Mutating a nanobody against the mRNA interferase YafQ

The target, YafQ from Pseudomonadota: MARSVSLTNQFKRDIKKQAVQLATPQWIEVMNCLINALPMPAKYHNHPLKGEWVGCMDCHIKPDLVLIYEFDGDDELILHRLGSHSELSIA

The starting nanobody, numbered sequentially along the chain rather than by an antibody scheme: QVQLVESGGGLVQAGGSLRLSCAASGRTVIIYVMGWFRQAPGKERDIVAAIFSVIDFIYYADSVKGRFTISRDNAKNTVYLQMNSLKPEDTAVYYCNASFKDEDGGTPIESWGQGTQVTVSS

In silico complex, binder last:
Amino acid sequence: MARSVSLTNQFKRDIKKQAVQLATPQWIEVMNCLINALPMPAKYHNHPLKGEWVGCMDCHIKPDLVLIYEFDGDDELILHRLGSHSELSIA
Amino acid sequence: QVQLVESGGGLVQAGGSLRLSCAASGRTVIIYVMGWFRQAPGKERDIVAAIFSVIDFIYYADSVKGRFTISRDNAKNTVYLQMNSLKPEDTAVYYCNASFKDEDGGTPIESWGQGTQVTVSS
Repeated sequence: MARSVSLTNQFKRDIKKQAVQLATPQWIEVMNCLINALPMPAKYHNHPLKGEWVGCMDCHIKPDLVLIYEFDGDDELILHRLGSHSELSIA
Repeated sequence: QVQLVESGGGLVQAGGSLRLSCAASGRTVIIYVMGWFRQAPGKERDIVAAIFSVIDFIYYADSVKGRFTISRDNAKNTVYLQMNSLKPEDTAVYYCNASFKDEDGGTPIESWGQGTQVTVSS
């Protein structure tokens, strides 16, 4: 039961700045877990967001590299943002 | 283990072309990322181009956009880098990199090739 992946326009802009980070074991492990519905290791601090991001999740791929994502039903993973805490204006 | 075997490097004059190949061999794996990095003497290893298969995205460094093309033959688990309009500043050791998941399960892992020298003379 693998999820299909959708990228928002903002994510596409974010990823161009972070491309080196996507060729790392951390990115691959996170994506494997999200795509295949596997438990996320605790070191990634995966947690739900509130406020304007309600319904989305925050995942710390690295201490200052955050992925904001959302599931749409059982079969779609939506990637919203990728960047530092300050770039994404989150806690 | 999965082994990455690069080929296609060499010496070429500025303005010339080379095609690098990287074949993944060994156990059956699910490949998440395949791509090319390069390292010039005294410099850090930098990403050149990569195919991020699971998000359906192809990346090129700004310095090679329009000159290099990355492609993949999924049946052969092989990635290619077509390098056109080569410049002396493209001189580096080029490394193939793949990140994959073993079909037997387990944590995704990363593998590097041994590197192939590309030298562009003026």

All structures and effects on binding described here were computed, and none has been tested by experiment.

Round 1 tried S99R in the nanobody's CDR3, and the short version was likely worse binding. The small serine had rested against I28 on a target helix, whereas the arginine variant could not be placed on YafQ with confidence. A long, charged side chain may have been hard to fit beside that hydrophobic residue. The starting sequence remained the working design.

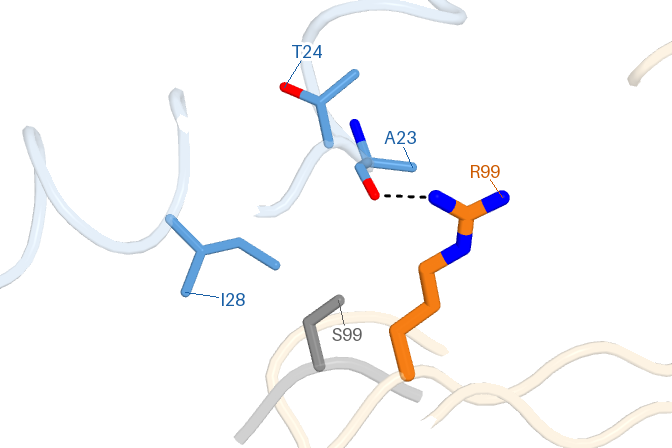
S99R near target residues A23, T24 and I28, with the old side chain in gray, the new one in orange and the target's residues in blue. Throughout, dashed lines are the polar contacts of just the one model drawn; a bond that most other predictions lack is treated as absent in the text.

Round 2 paired V33I in CDR1 with T107Y in CDR3, and the result was probably indistinguishable from the working design. Valine 33 had only grazed the target's L22, while the longer isoleucine lay against its I28. Threonine 107 had made no lasting contact, and the tyrosine just brushed the target's E29. These contacts brought no net gain, so neither mutation was kept.

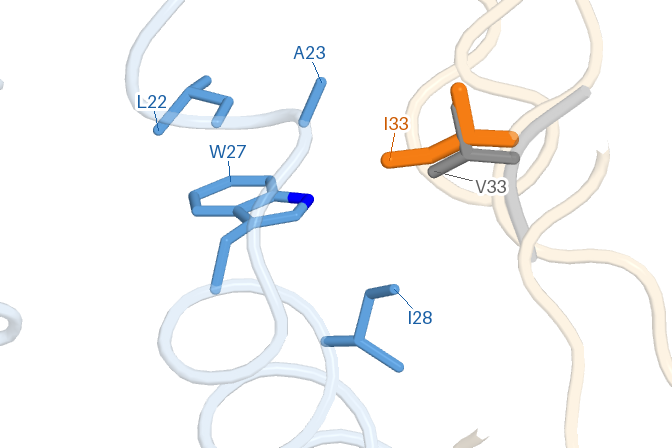
V33I with target residues L22, A23, W27 and I28.

Round 3 made V54M/Y59F, both in CDR2, and predicted binding got much better. Valine 54 had reached only I35 on the target, but methionine stretched along the helix to meet I28, M31 and N32 as well. Phenylalanine 59 kept the tyrosine's contact with the target's A19 and added K16. Elsewhere, the binder's V33, F52 and F57 picked up the target's A23, A19 and L7, respectively, while the binder's Y32 lost its packing and hydrogen bond with the target's N32.

A flexible, nonpolar methionine plausibly suited this largely hydrophobic helix face, although the gain belonged to the pair and could not be assigned to either mutation alone. This variant became the working design.

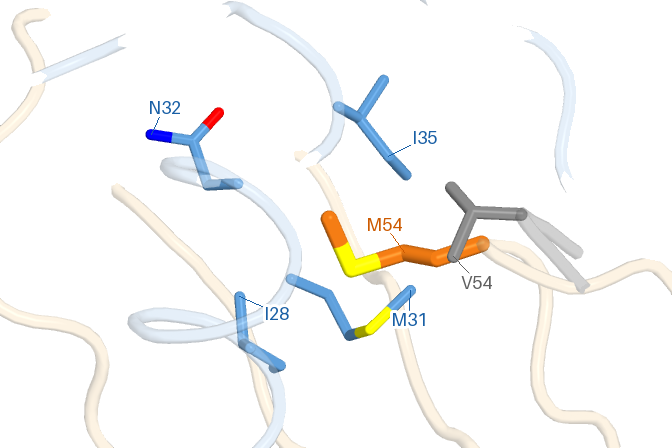
V54M with target residues I28, M31, N32 and I35.

Round 4 combined Y32H in CDR1 with F52Y in CDR2, and the takeaway was that modeled binding deteriorated. Histidine 32 sat against the target's I28, as the tyrosine had. At binder position 52, the ring still met the target's L22, but packing against A19 gave way to a hydrogen bond with that residue's backbone. Burying a polar group means stripping water from it, and the new bond may not have repaid that cost. The histidine could also have been responsible, and both mutations were dropped.

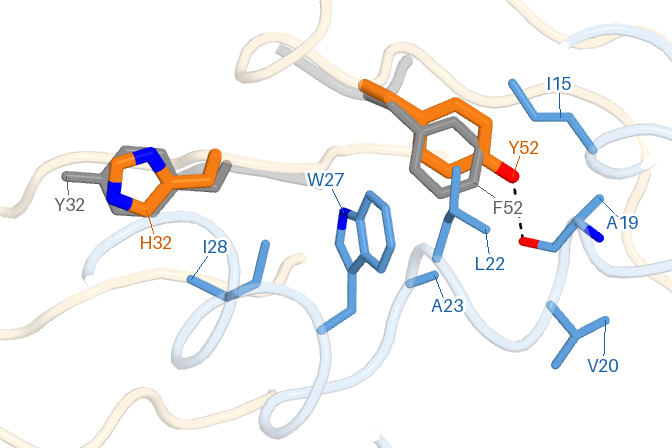
F52Y and Y32H with target residues including A19, L22 and I28.

In round 5, S99A was expected to hold the target more weakly. Alanine touched the target's I28 just as serine had, so the contacts did not explain the loss. Simply removing the hydroxyl from this CDR3 position was no help, and the working design kept its serine.

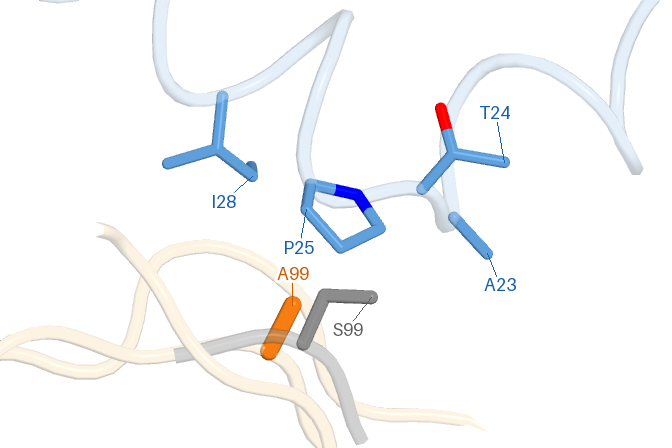
S99A with target residues A23, T24, P25 and I28.

Carrying S99V in round 6, the nanobody was predicted to bind better than the working design. Valine retained the contact with the target's I28 and extended to A23 and T24 in the loop before that helix. The binder's framework residue F37 gained the target's V20, its F52 shifted from A19 to A23, and its I55 lost touch with W27. Valine's compact, branched shape seemed to fill space that serine and alanine left open, without arginine's length or charge. S99V was carried forward.

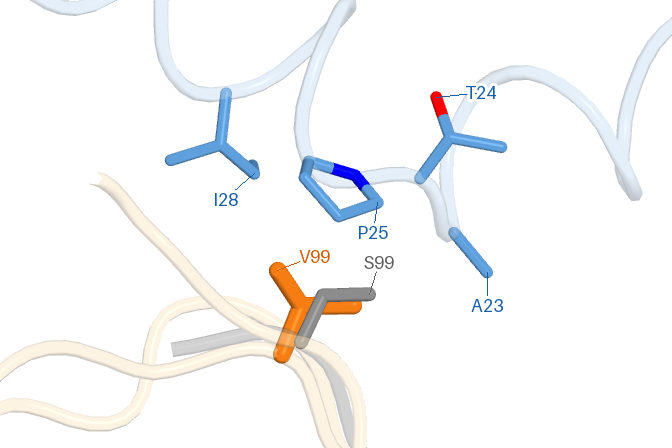
S99V with target residues A23, T24, P25 and I28.

Round 7 tested I55T in CDR2 with N97F in CDR3, and the verdict was likely much worse binding. Isoleucine 55 had packed against V5 and L7 on a target strand, while asparagine 97 had only skimmed the target's A23. The variant gave no reliable bound structure, so its new contacts could not be read. Threonine may have been too small and polar for that nonpolar strand, or phenylalanine too bulky at position 97. Neither was kept.

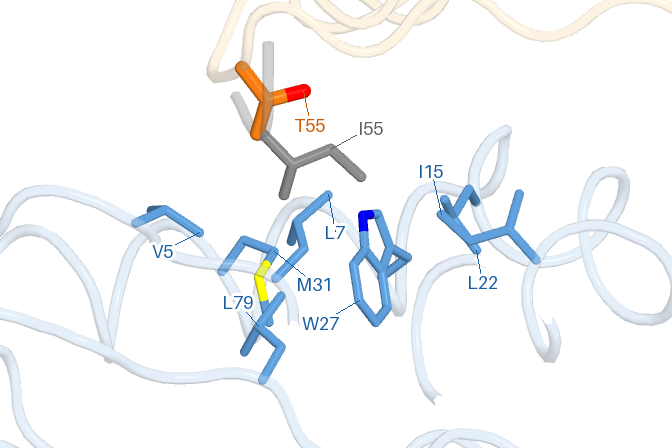
I55T, with the variant laid onto the earlier design's pose, among target residues including V5, L7 and W27.

Round 8 brought Y32L in CDR1 and I109F in CDR3, a pair that was probably a looser binder than the working design. Leucine 32 preserved the contact with the target's I28, but phenylalanine 109 gave up the isoleucine's light touch on the target's P25. The binder's I55 and F57 gained W27 and K12 on the target, while its V33, F52 and V99 lost I28, A23 and T24, respectively. That loosening around the target's loop may have outweighed the gains, and the working design stood.

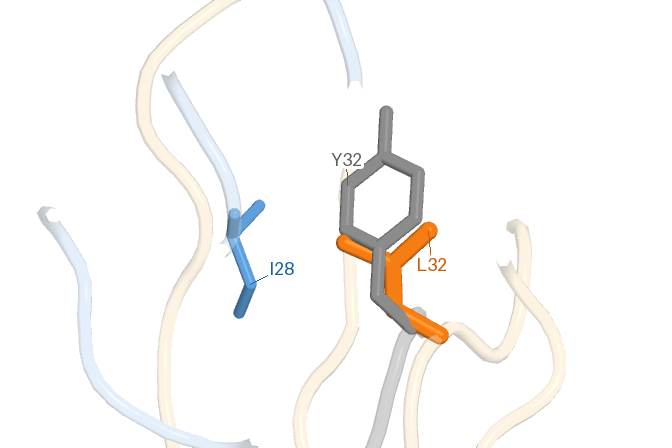
Y32L beside target residue I28.

With N97S/I109T in round 9, both in CDR3, computed binding stayed where it was. Serine 97 lost the asparagine's faint contact with the target's A23, and threonine 109 brushed the target's P25 much as isoleucine had. Both positions appeared peripheral enough to accept smaller, polar side chains. The pair was not adopted.

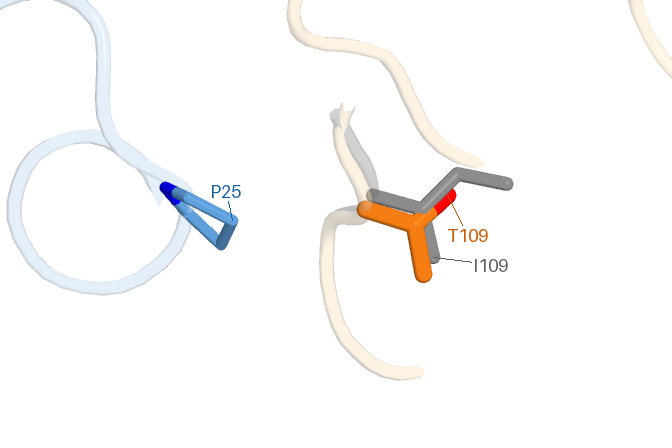
I109T beside target residue P25.

For round 10, I55T in CDR2 with P108G in CDR3, the takeaway was a sharp deterioration in predicted binding. Isoleucine 55 had lain on the target's V5 and L7, and proline 108 against its P25, I28 and E29. With both replaced, the modeled complex was too uncertain to interpret. Glycine removes proline's packing surface and its restraint on the backbone, which could have hurt. I55T had now appeared in two large losses, making it a suspect, though never on its own. Both mutations were discarded.

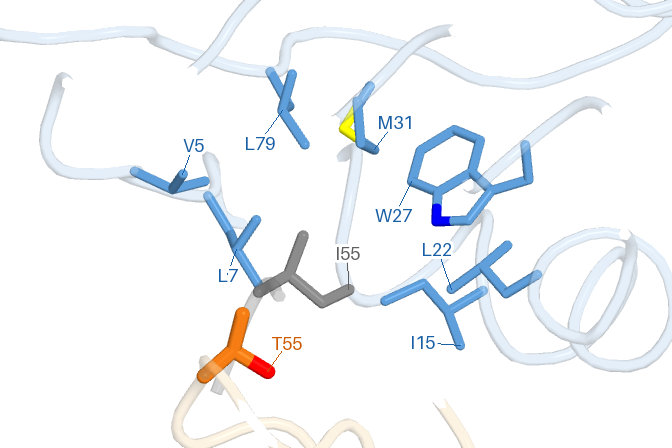
I55T in the variant superimposed on the earlier design's pose, with target residues including V5, L7 and W27.

Round 11 introduced Y32G/V33T in CDR1, and the target was expected to be held more tightly. Glycine 32 kept only a trace of the tyrosine's contact with the target's I28. Valine 33 had packed against the target's A23 and I28, whereas threonine stayed on A23 and formed a hydrogen bond to the backbone of L22. In CDR2, F52 moved from the target's A23 back to A19, I55 regained W27, and F57 added K12.

Threonine is close to valine in shape, so it could plausibly supply a hydrogen bond without crowding the site. Removing the tyrosine ring may also have let the loops settle differently. The two effects were not separated, and both mutations entered the working design.

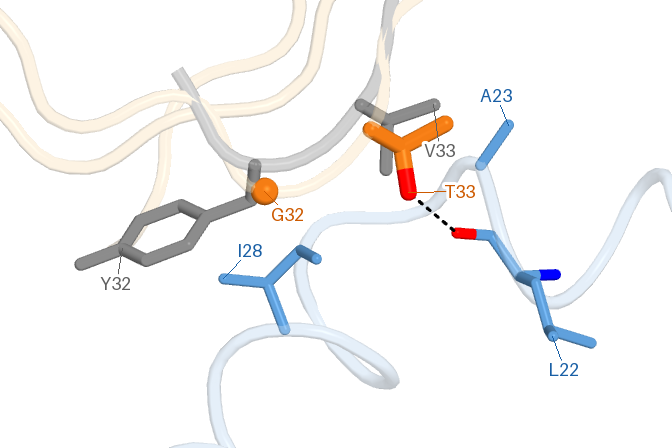
V33T and Y32G with target residues L22, A23 and I28.

Carrying T33D in CDR1 and V99Y in CDR3, the round 12 variant was predicted to bind far worse than the working design. Aspartate 33 lost both the hydrogen bond to the target's L22 and the packing on A23, and touched I28 instead. Valine 99 had by then been nestled against the target's A23, T24, P25 and I28, of which tyrosine kept only I28. The binder's P108 slid from P25 and E29 toward N32, and its F52 lost A19.

An ordinary, ionized aspartate cannot donate a hydrogen bond as threonine can, and tyrosine was probably oversized for the niche that valine filled. Either could have disturbed the fit, and neither was retained.

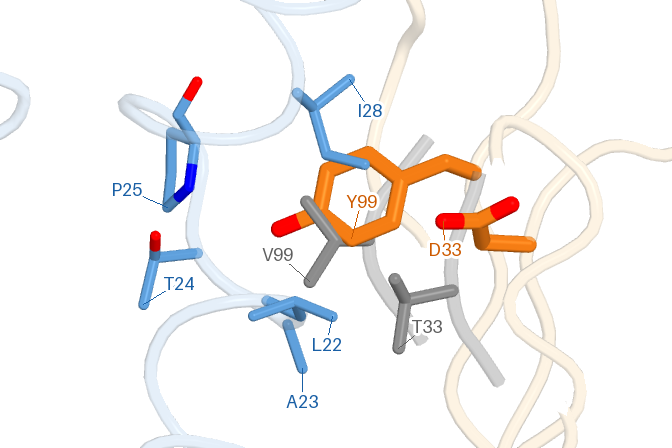
V99Y and T33D with target residues L22, A23, T24, P25 and I28.

Round 13 changed only F52I in CDR2, and in short, binding was likely much worse. Phenylalanine had spanned the target's A19 and L22, while isoleucine kept L22 and exchanged A19 for W27. The binder's T33 and F59 added packing with L22 and K16, respectively, without rescuing the result. Since both side chains are hydrophobic, this single mutation suggested that the flat ring's size and shape mattered. F52 stayed.

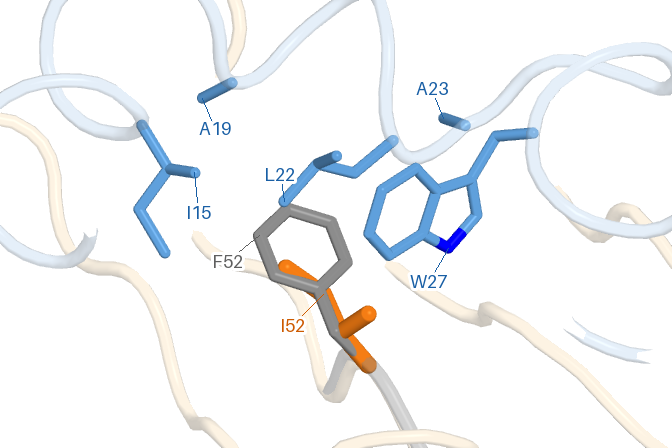
F52I with target residues I15, A19, L22, A23 and W27.

Round 14 joined F59Y in CDR2 to K101L in CDR3, and binding probably matched that of the working design. Either ring at position 59 rested on the target's A19. Leucine 101 kept the lysine's contact with the target's N32 and also reached I28, but that extra nonpolar contact came with no overall advantage. The working design was unchanged.

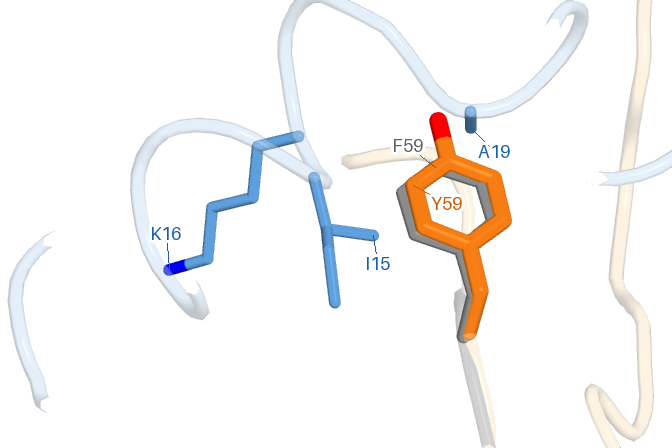
F59Y with target residues I15, K16 and A19.

When round 15 combined I30R in CDR1 with F59Y, modeled binding remained at the same level. Neither isoleucine nor arginine at position 30 engaged YafQ consistently, which may explain why so large a chemical change was tolerated. Tyrosine 59 again sat on the target's A19. The pair was set aside.

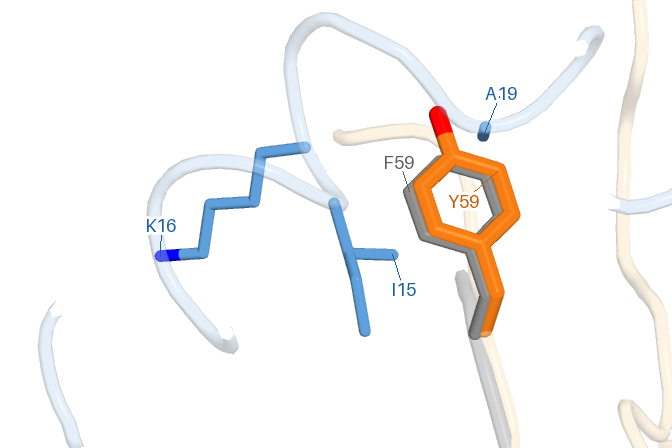
F59Y near I15, K16 and A19 of the target.

Round 16 tested F52M/F59P in CDR2, and predicted binding fell steeply. Methionine 52 held on to the target's L22 and reached I15 and W27, but lost A19. Proline 59 also left A19 and only skimmed I15 and K16. The binder's F37 gained A19 and its I55 gained M31, yet T33 lost its backbone hydrogen bond and its contact with A23, and framework residue I47 came away from V20.

Removing both rings seemed to unsettle the fit along this target helix, and proline may have strained the nanobody's backbone too. The result agreed with a preference for phenylalanine at position 52 without isolating it. Both mutations were rejected.

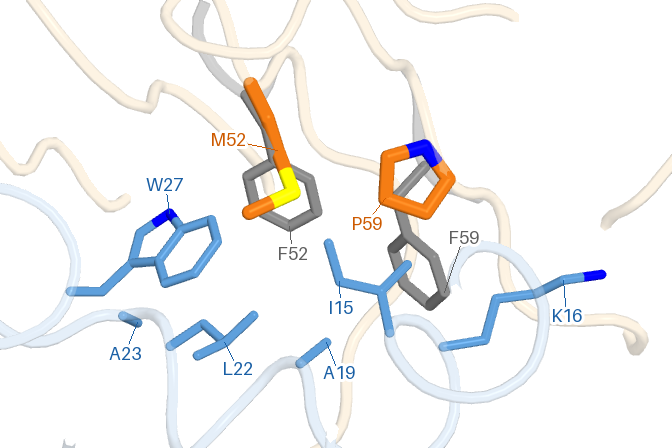
F52M and F59P with target residues including I15, K16, A19 and L22.

In round 17, T28N in CDR1 with F59Y was expected to hold the target equally tightly. Binder position 28 had no persistent contact as either threonine or asparagine, and tyrosine 59 preserved the contact with the target's A19. F59Y had now made no apparent difference beside three different partners. That hinted that V54M had supplied most of the gain in round 3, although the surrounding design had since changed. Neither mutation was taken up.

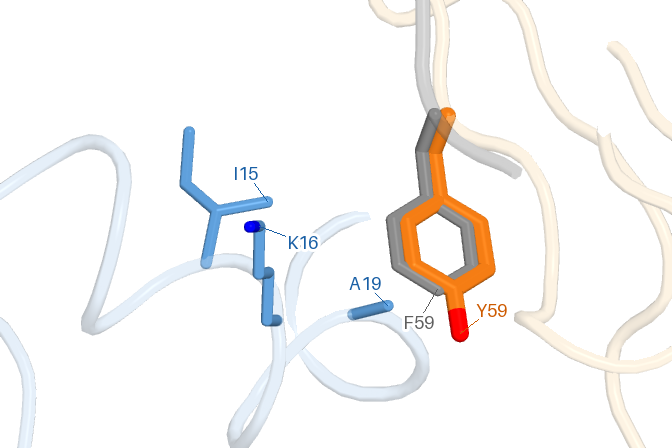
F59Y alongside the target's I15, K16 and A19.

Carrying F57Y in CDR2 and K101L in CDR3, the round 18 nanobody was predicted to bind like the working design. Tyrosine 57 kept the phenylalanine's packing against the target's L7 and I15 but lost K12, while leucine 101 again added I28 to its contact with N32. Position 57 appeared to tolerate a hydroxyl while the ring kept its hydrophobic partners. The working design stayed as it was.

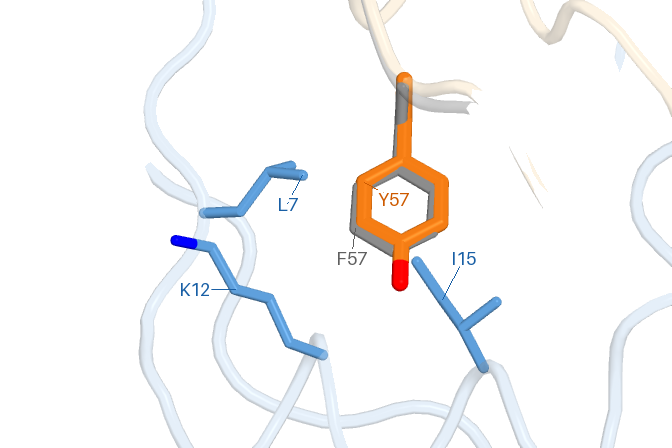
F57Y with target residues L7, K12 and I15.

Round 19 made the single CDR2 mutation I55F, and the likely result was much worse binding. Phenylalanine met the same target residues as isoleucine, V5, L7 and W27, but the binder's F52 lost A19 and its F57 lost K12. The larger ring may have pushed neighboring parts of the loop out of place. Together with the threonine variants, this pointed to a site that suited a medium-sized, nonpolar side chain. I55 was retained.

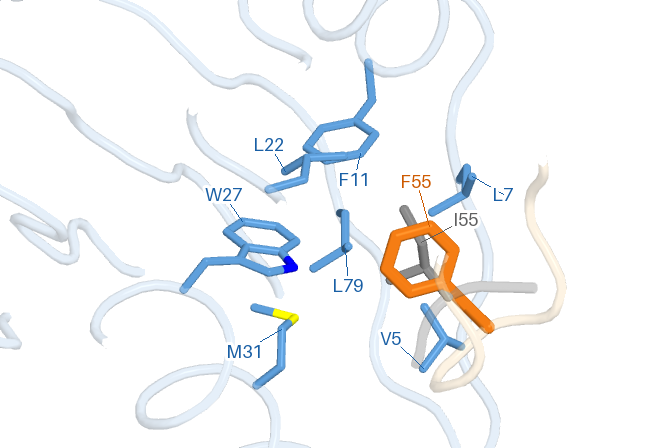
I55F with target residues including V5, L7, W27 and M31.

The best design overall was the one from round 11, carrying Y32G/V33T/V54M/Y59F/S99V. It was predicted to bind far better than the starting nanobody, and its interface was modeled with confidence.

Its sequence was: QVQLVESGGGLVQAGGSLRLSCAASGRTVIIGTMGWFRQAPGKERDIVAAIFSMIDFIFYADSVKGRFTISRDNAKNTVYLQMNSLKPEDTAVYYCNAVFKDEDGGTPIESWGQGTQVTVSS

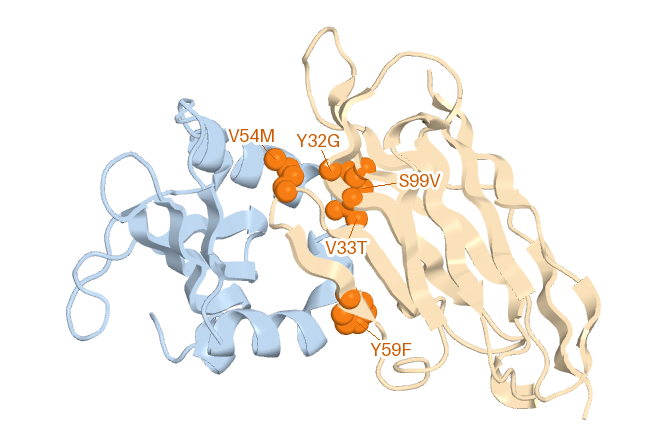
The whole final complex, with YafQ in pale blue, the nanobody in pale orange and the side chains that differ from the start as orange spheres.

The predictions favored a mostly hydrophobic surface fitted closely to two YafQ helices, the loop between them and a neighboring strand. CDR2 carried much of it, with phenylalanine at 52 over the target's A19 and L22, isoleucine at 55 against V5, L7 and W27, and methionine at 54 along I28, M31, N32 and I35. Binder position 57, on the target's L7 and I15, and position 59, on A19, accepted either phenylalanine or tyrosine.

Around the target's loop, the models preferred compact side chains: valine at binder position 99, and threonine at 33, alongside glycine at 32, hydrogen bonding to the target's L22 backbone. The binder's P108 covered the target's P25, I28 and E29, and framework residues F37 and I47 added packing on A23 and on A19 and V20. The binder's D62 formed a salt bridge with the target's K16, with the like-charged binder residue K65 close by, though neither position was varied.

The predictions argued against replacing F52, enlarging I55, or putting arginine or alanine at 99. From paired mutations only, they also cautioned against threonine at 55, aspartate at 33, tyrosine at 99, proline at 59, phenylalanine at 97 and glycine at 108. Changes at binder positions 28, 30, 101 and 107 offered no evident benefit. Overall, they favored side chains sized to their sites over added bulk or hydrophobicity alone.